The target is an S-protein homolog from Brassica.

Target sequence: MNNYIVFLFVIAMCSRLSEAWVPENCPNRIMITNQLGGGKVLGYKCSNWLRREWHGSLRTFNQNKSWEFTDVIKIGKRTRYECDLWFGARKEFHFDELEIYRAASNPRCNQIRQWAARPDGIWFRKDHDKPLGHVLPWKKR

Starting minibinder sequence: NNYFDDEGEYDEEKIKRIVPEIIITVFLFLTGKISKKEAIRRLRKLLKEAKMNALKETIRKTIALVEAQ

A model of the two together, with the target as the first chain:
Amino acid sequence: MNNYIVFLFVIAMCSRLSEAWVPENCPNRIMITNQLGGGKVLGYKCSNWLRREWHGSLRTFNQNKSWEFTDVIKIGKRTRYECDLWFGARKEFHFDELEIYRAASNPRCNQIRQWAARPDGIWFRKDHDKPLGHVLPWKKR
Amino acid sequence: NNYFDDEGEYDEEKIKRIVPEIIITVFLFLTGKISKKEAIRRLRKLLKEAKMNALKETIRKTIALVEAQ
């Protein structure tokens, strides 16, 4: 093979790495759930890698906010969701810039990531065969 | 947060380095600046560093092209 053609072929292969890649029928889901109890309201402000934003509150026990999506994996641009979470007067208890999802180096398929806000902190699981685990404390103002 | 991404963390900075190193290695080989053996050694090292399947496959195909020259 001509050296020029070999080099162009390598360039072409490398340039294709910037293309979005999505397996068929592989949606993923994230959930954030209010498990504070005592009538406490969970506030949230979330954004994704496309700069879409969601603001709101979860007012009752087990009320949730969820997202369904397929992974995007490109160099420099990948599926990512981030939230600020809080409860209490003047956001007394809070956690900012919580990365609730980031696509891995290889796309996930049919994964459900569950986050729960409880009085003692933030709880998480990605395997619904297992109980939620405490992963982060609240920050206090 | 990122601690729960246990399928291997995507390292954008590493990947941004790896692609140019593939191109440079192939260029040096095709212009006679490094041997076939040295080019393959460098590409195999990059293959071990890569986490993304698409990048691994690109490196494997590049190794096969170099071996065929």

All structures and binding effects described here are computed predictions, and none has been measured.

## Positions 7 and 11

What happens if the binder changes E to D at position 7 and D to N at position 11? Predicted binding is essentially unchanged. E7, in the binder's first helix, forms a salt bridge with target R108, which the shorter D7 only grazes. Loop position 11 has no lasting contact either way. The starting design remains the template, the best so far, on which each mutant is built and against which it is compared.

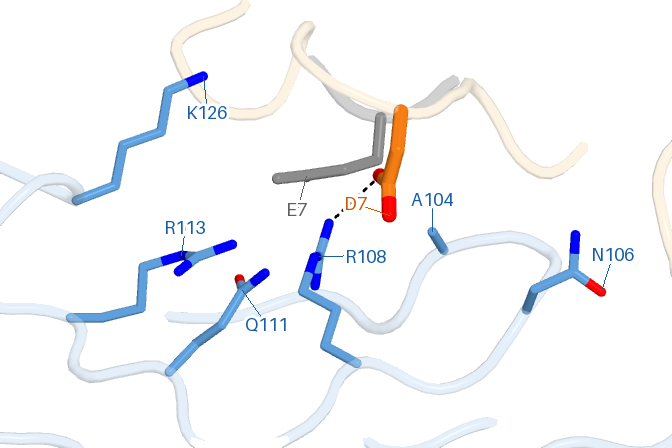
E to D at position 7 near target A104 and R108, with the old side chain gray, the new one orange and target residues blue. Throughout, dashed lines are the polar contacts of just the one model drawn; the discussion ignores those that don't recur across predictions.

## Positions 7 and 54

What about E to M at position 7 with A to P at position 54? This pair is predicted to boost binding. M7 trades the salt bridge for packing against target Y101 and R102, while binder D6 pairs with target R108 and R113. In the fourth helix, A54 hardly reaches target L17, whereas P54 rests against target W21. Either new nonpolar contact could contribute, and this mutant becomes the template.

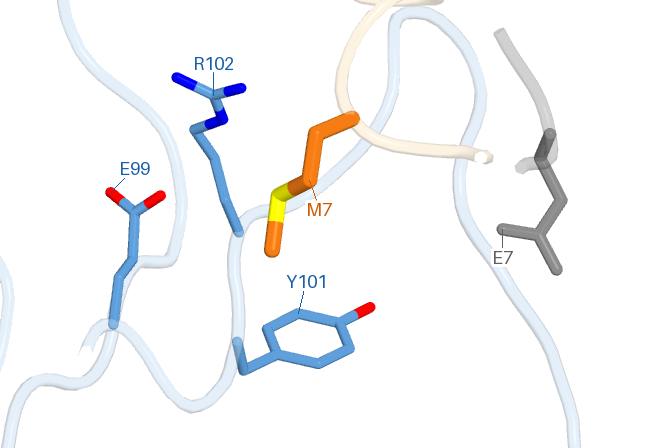
E to M at position 7 beside target E99, Y101 and R102, with the old binder overlaid on the new pose.

## Positions 9 and 30

How does E to K at position 9 fare alongside L to I at position 30? The mutant is predicted to diminish binding sharply. Binder E9 hydrogen-bonds with target S105, but the oppositely charged K9 finds no stable partner. In the second helix, I30 still touches target N3 and F7 but loses L30's contact with V6 and backbone hydrogen bond to N3. The template stays.

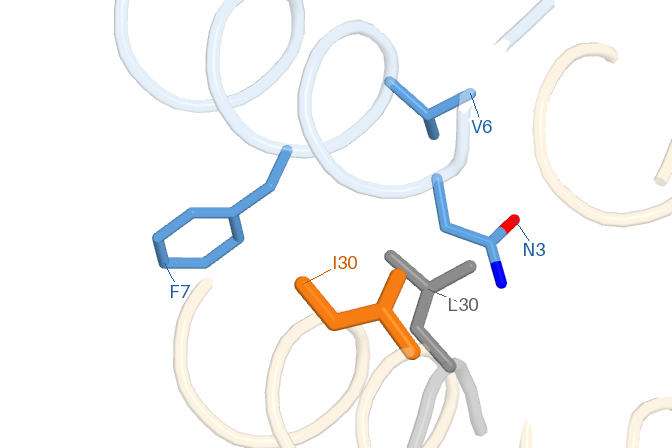
L to I at position 30 beside target N3, V6 and F7.

## Positions 5 and 61

Suppose we take D to Y at position 5 and K to V at position 61? Together they are predicted to diminish binding, so neither is kept. Binder D5 forms a salt bridge with target K126, which the uncharged Y5 cannot replace. V61 lies against target M13 as K61 does, although binder T58 loses touch with target L17.

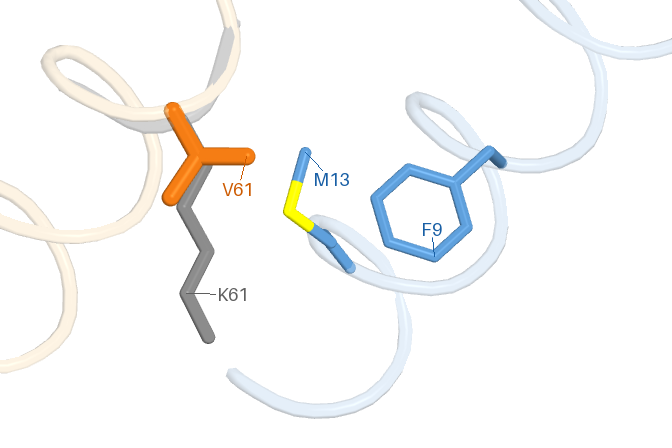
K to V at position 61 near target F9 and M13.

## Positions 12 and 58

What follows from E to D at position 12 and T to V at position 58? These mutations are predicted to boost binding, and both enter the template. Binder D12 keeps the hydrogen bond to the backbone of target G76, and adds packing against I75 and a salt bridge with R78. The shorter acid appears to fit this loop well. V58 covers the same target residues as T58, M13 and L17, with a methyl in place of a hydroxyl.

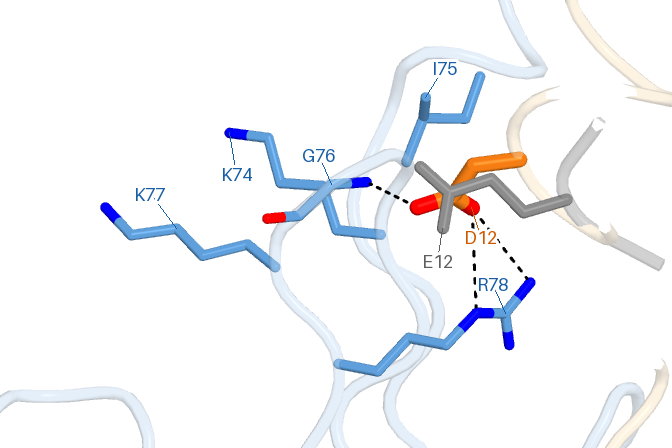
E to D at position 12 beside target I75, G76 and R78.

## Positions 8 and 53

Where do G to S at position 8 and N to G at position 53 lead? The combination is predicted to diminish binding. Binder G8 only brushes target S105, and S8 makes no steady contact. G53 preserves the backbone hydrogen bond to target N106, but without a side chain it gives up N53's packing there, which may explain part of the cost. We keep the template.

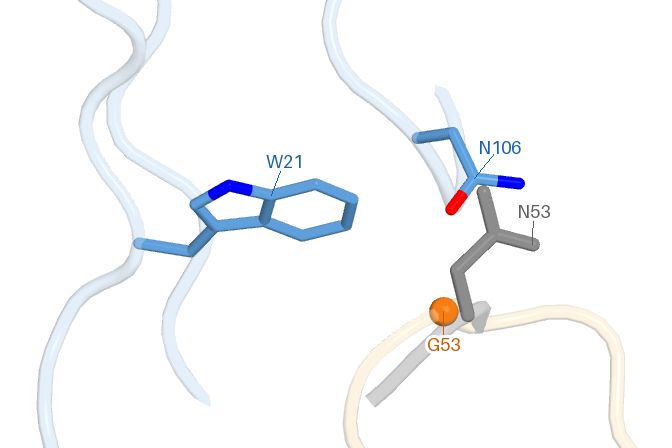
N to G at position 53 near target W21 and N106.

## Positions 3 and 5

What is the effect of Y to R at position 3 with D to S at position 5? It is predicted to diminish binding greatly, and both mutations are dropped. Binder Y3 lies against target W115, F124, V135 and L136, a nonpolar patch suited to an aromatic ring. The charged R3 leaves that patch, though binder F4 partly takes over. D5 has no steady partner in this template and S5 scarcely touches the target, so the lost ring is the likelier cause.

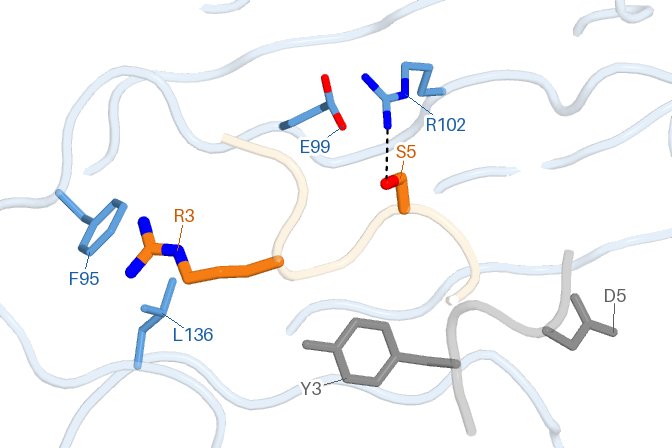
Y to R at position 3 and D to S at position 5 near target E99, R102 and L136, with the old binder overlaid on the new pose.

## Positions 53 and 54

And N to D at position 53 with P to A at position 54? This mutant is predicted to diminish binding substantially. Binder D53 retains N53's contacts with target N106 and even adds a hydrogen bond. A54, however, hardly reaches target W21, and binder M52 loses that ring too. Lost packing is a plausible cause, although the new charge may also matter. The template is unchanged.

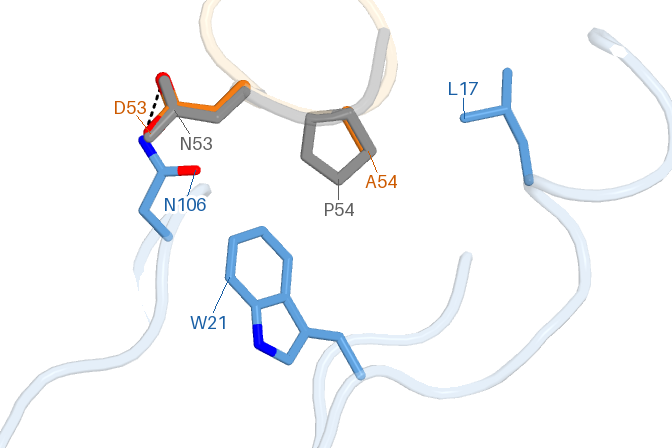
N to D at position 53 and P to A at position 54 near target L17, W21 and N106.

## Positions 5 and 12

How about D to H at position 5 and D to Q at position 12? The pair is predicted to diminish binding steeply and is set aside. Binder H5 merely skims target N110, where D5 has no steady contact. The longer, neutral Q12 loses D12's hold on target I75, G76 and R78. The whole binder shifts, and its Y3 parts from target W115, suggesting that D12 helps to position it.

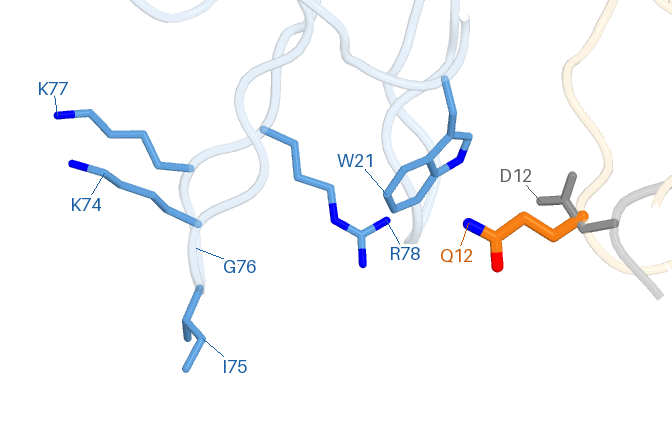
D to Q at position 12, with target W21, I75, G76 and R78.

## Positions 10 and 19

What do Y to V at position 10 and V to I at position 19 bring? They are predicted to boost binding, giving a new template. In the binder's loop, Y10 has no stable contact, while the compact V10 settles against target R78 and R102. In its second helix, the slightly larger I19 keeps target C14 and also reaches L17. Both add packing, so the credit cannot be assigned to either alone.

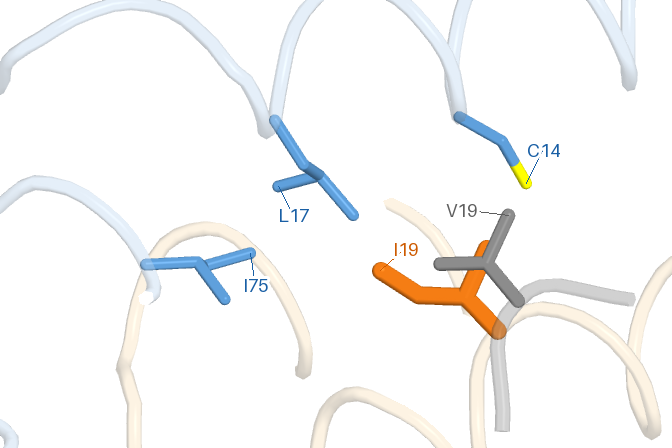
V to I at position 19 near target C14, L17 and I75.

## Positions 19 and 55

What if we try I to E at position 19 and L to T at position 55? The mutant is predicted to diminish binding severely, and it cannot be placed reliably on the target. In the template, which we retain, I19 meets target C14 and L17, while L55 just grazes L17. A charge on this nonpolar surface is probably costly, but the new contacts are unknown.

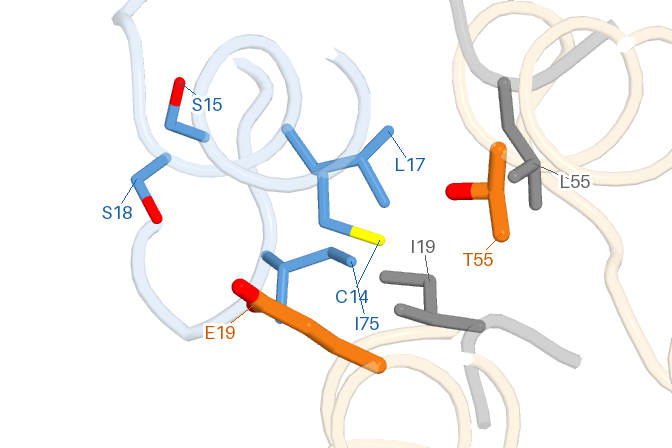
I to E at position 19 and L to T at position 55 near target C14 and L17.

## Positions 27 and 58

How does the binder respond to F to W at position 27 and V to T at position 58? Predicted binding stays about level, and the template stands. W27 meets target F7 just as F27 does, and T58 covers target M13 and L17 like V58. This hints that the earlier gain owed more to binder D12 than to V58, although W27 could mask a difference.

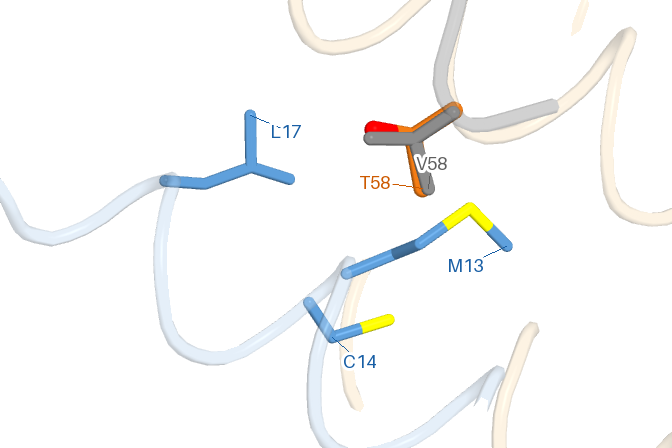
V to T at position 58 beside target M13, C14 and L17.

## Positions 9 and 58

What comes of E to L at position 9 and V to L at position 58? These mutations are predicted to diminish binding heavily, and neither carries forward. Binder E9 and L9 both touch the target only lightly. L58 adds target C14 to M13 and L17, while binder D12 slips off target I75. The contacts do not readily explain so large a drop.

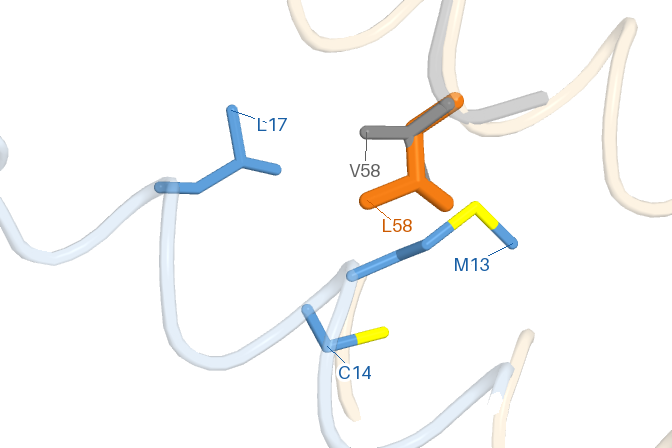
V to L at position 58 beside target M13, C14 and L17.

## Positions 10 and 54

What about V to F at position 10 together with P to A at position 54? This is predicted to diminish binding greatly. Binder F10 meets target R78 and R102 as V10 does, but A54 loses target W21, and binder D6 loses its salt bridge with target R108. Both mutants that restore A54 fare poorly, which points to the proline's value without isolating it. The template holds.

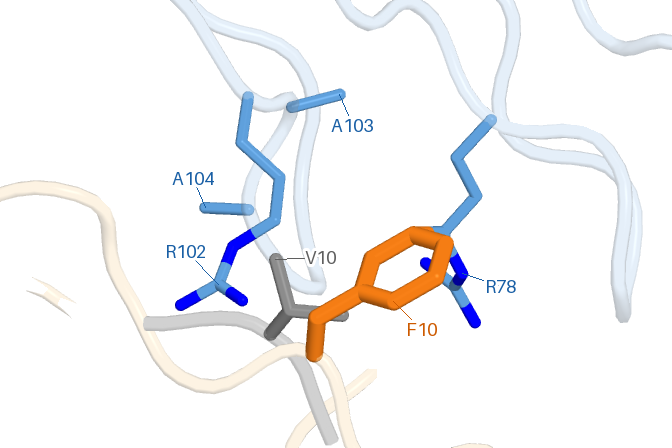
V to F at position 10 near target R78, R102 and A104.

## Positions 22 and 53

Where do I to E at position 22 and N to H at position 53 leave us? They are predicted to diminish binding drastically, with no trustworthy model of the complex, so we discard them. Binder I22 lies against target C14, and N53 against target N106. A charge may disturb the former site, or a bulkier ring the latter.

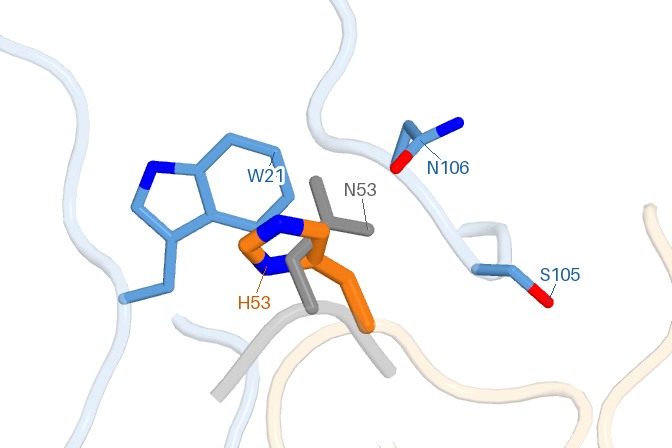
N to H at position 53 near target W21, S105 and N106.

## Positions 22 and 65

What happens with I to Y at position 22 and L to Y at position 65? This pair is predicted to diminish binding severely, leaving the binder's placement uncertain. Binder I22 and L65 rest on C14 and F9 of the target's helix. Tyrosine may be too bulky or polar for either site, and the template is retained.

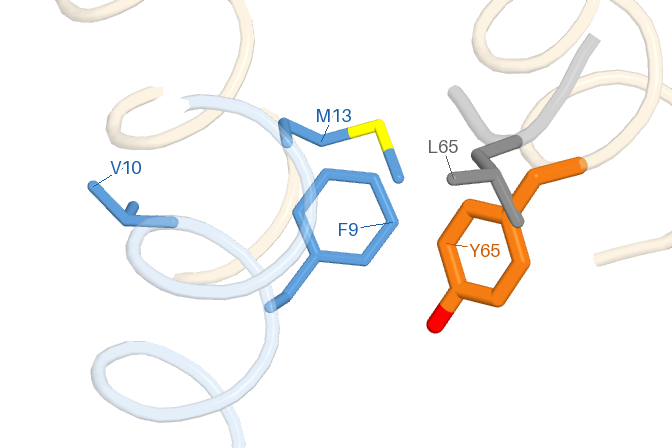
L to Y at position 65 near target F9, V10 and M13.

## What the target asks of a binder

The best design carries E to M at position 7, Y to V at position 10, E to D at position 12, V to I at position 19, A to P at position 54 and T to V at position 58. It is predicted to bind far better than the start, with a confidently modelled interface.

Final sequence: NNYFDDMGEVDDEKIKRIIPEIIITVFLFLTGKISKKEAIRRLRKLLKEAKMNPLKEVIRKTIALVEAQ

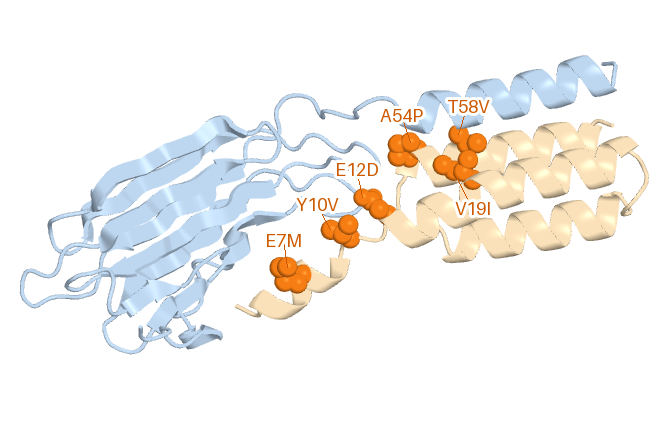
The final complex, with the target pale blue, the binder pale orange and side chains that differ from the start as orange spheres.

The predictions favor nonpolar cover for the target's helix, supplied by binder I19, I22, I23, V26, F27, L30, V58 and L65, with W tolerated at 27 and T at 58 when paired. They also favor an aromatic ring at binder position 3 for target W115 and F124, M7 and a compact V10 against target R102, and P54 against target W21. Among polar contacts, they favor binder D6 near target R108, R113 and K126, a short acid at 12 for target G76 and R78, and N53 beside target N106.

Since mutations came in pairs, individual blame remains an inference. Still, the predictions argue against charge at binder positions 3, 19 and 22, tyrosine at 22 or 65, leucine at 58, isoleucine at 30, glutamine at 12, and replacing E9, N53 or P54.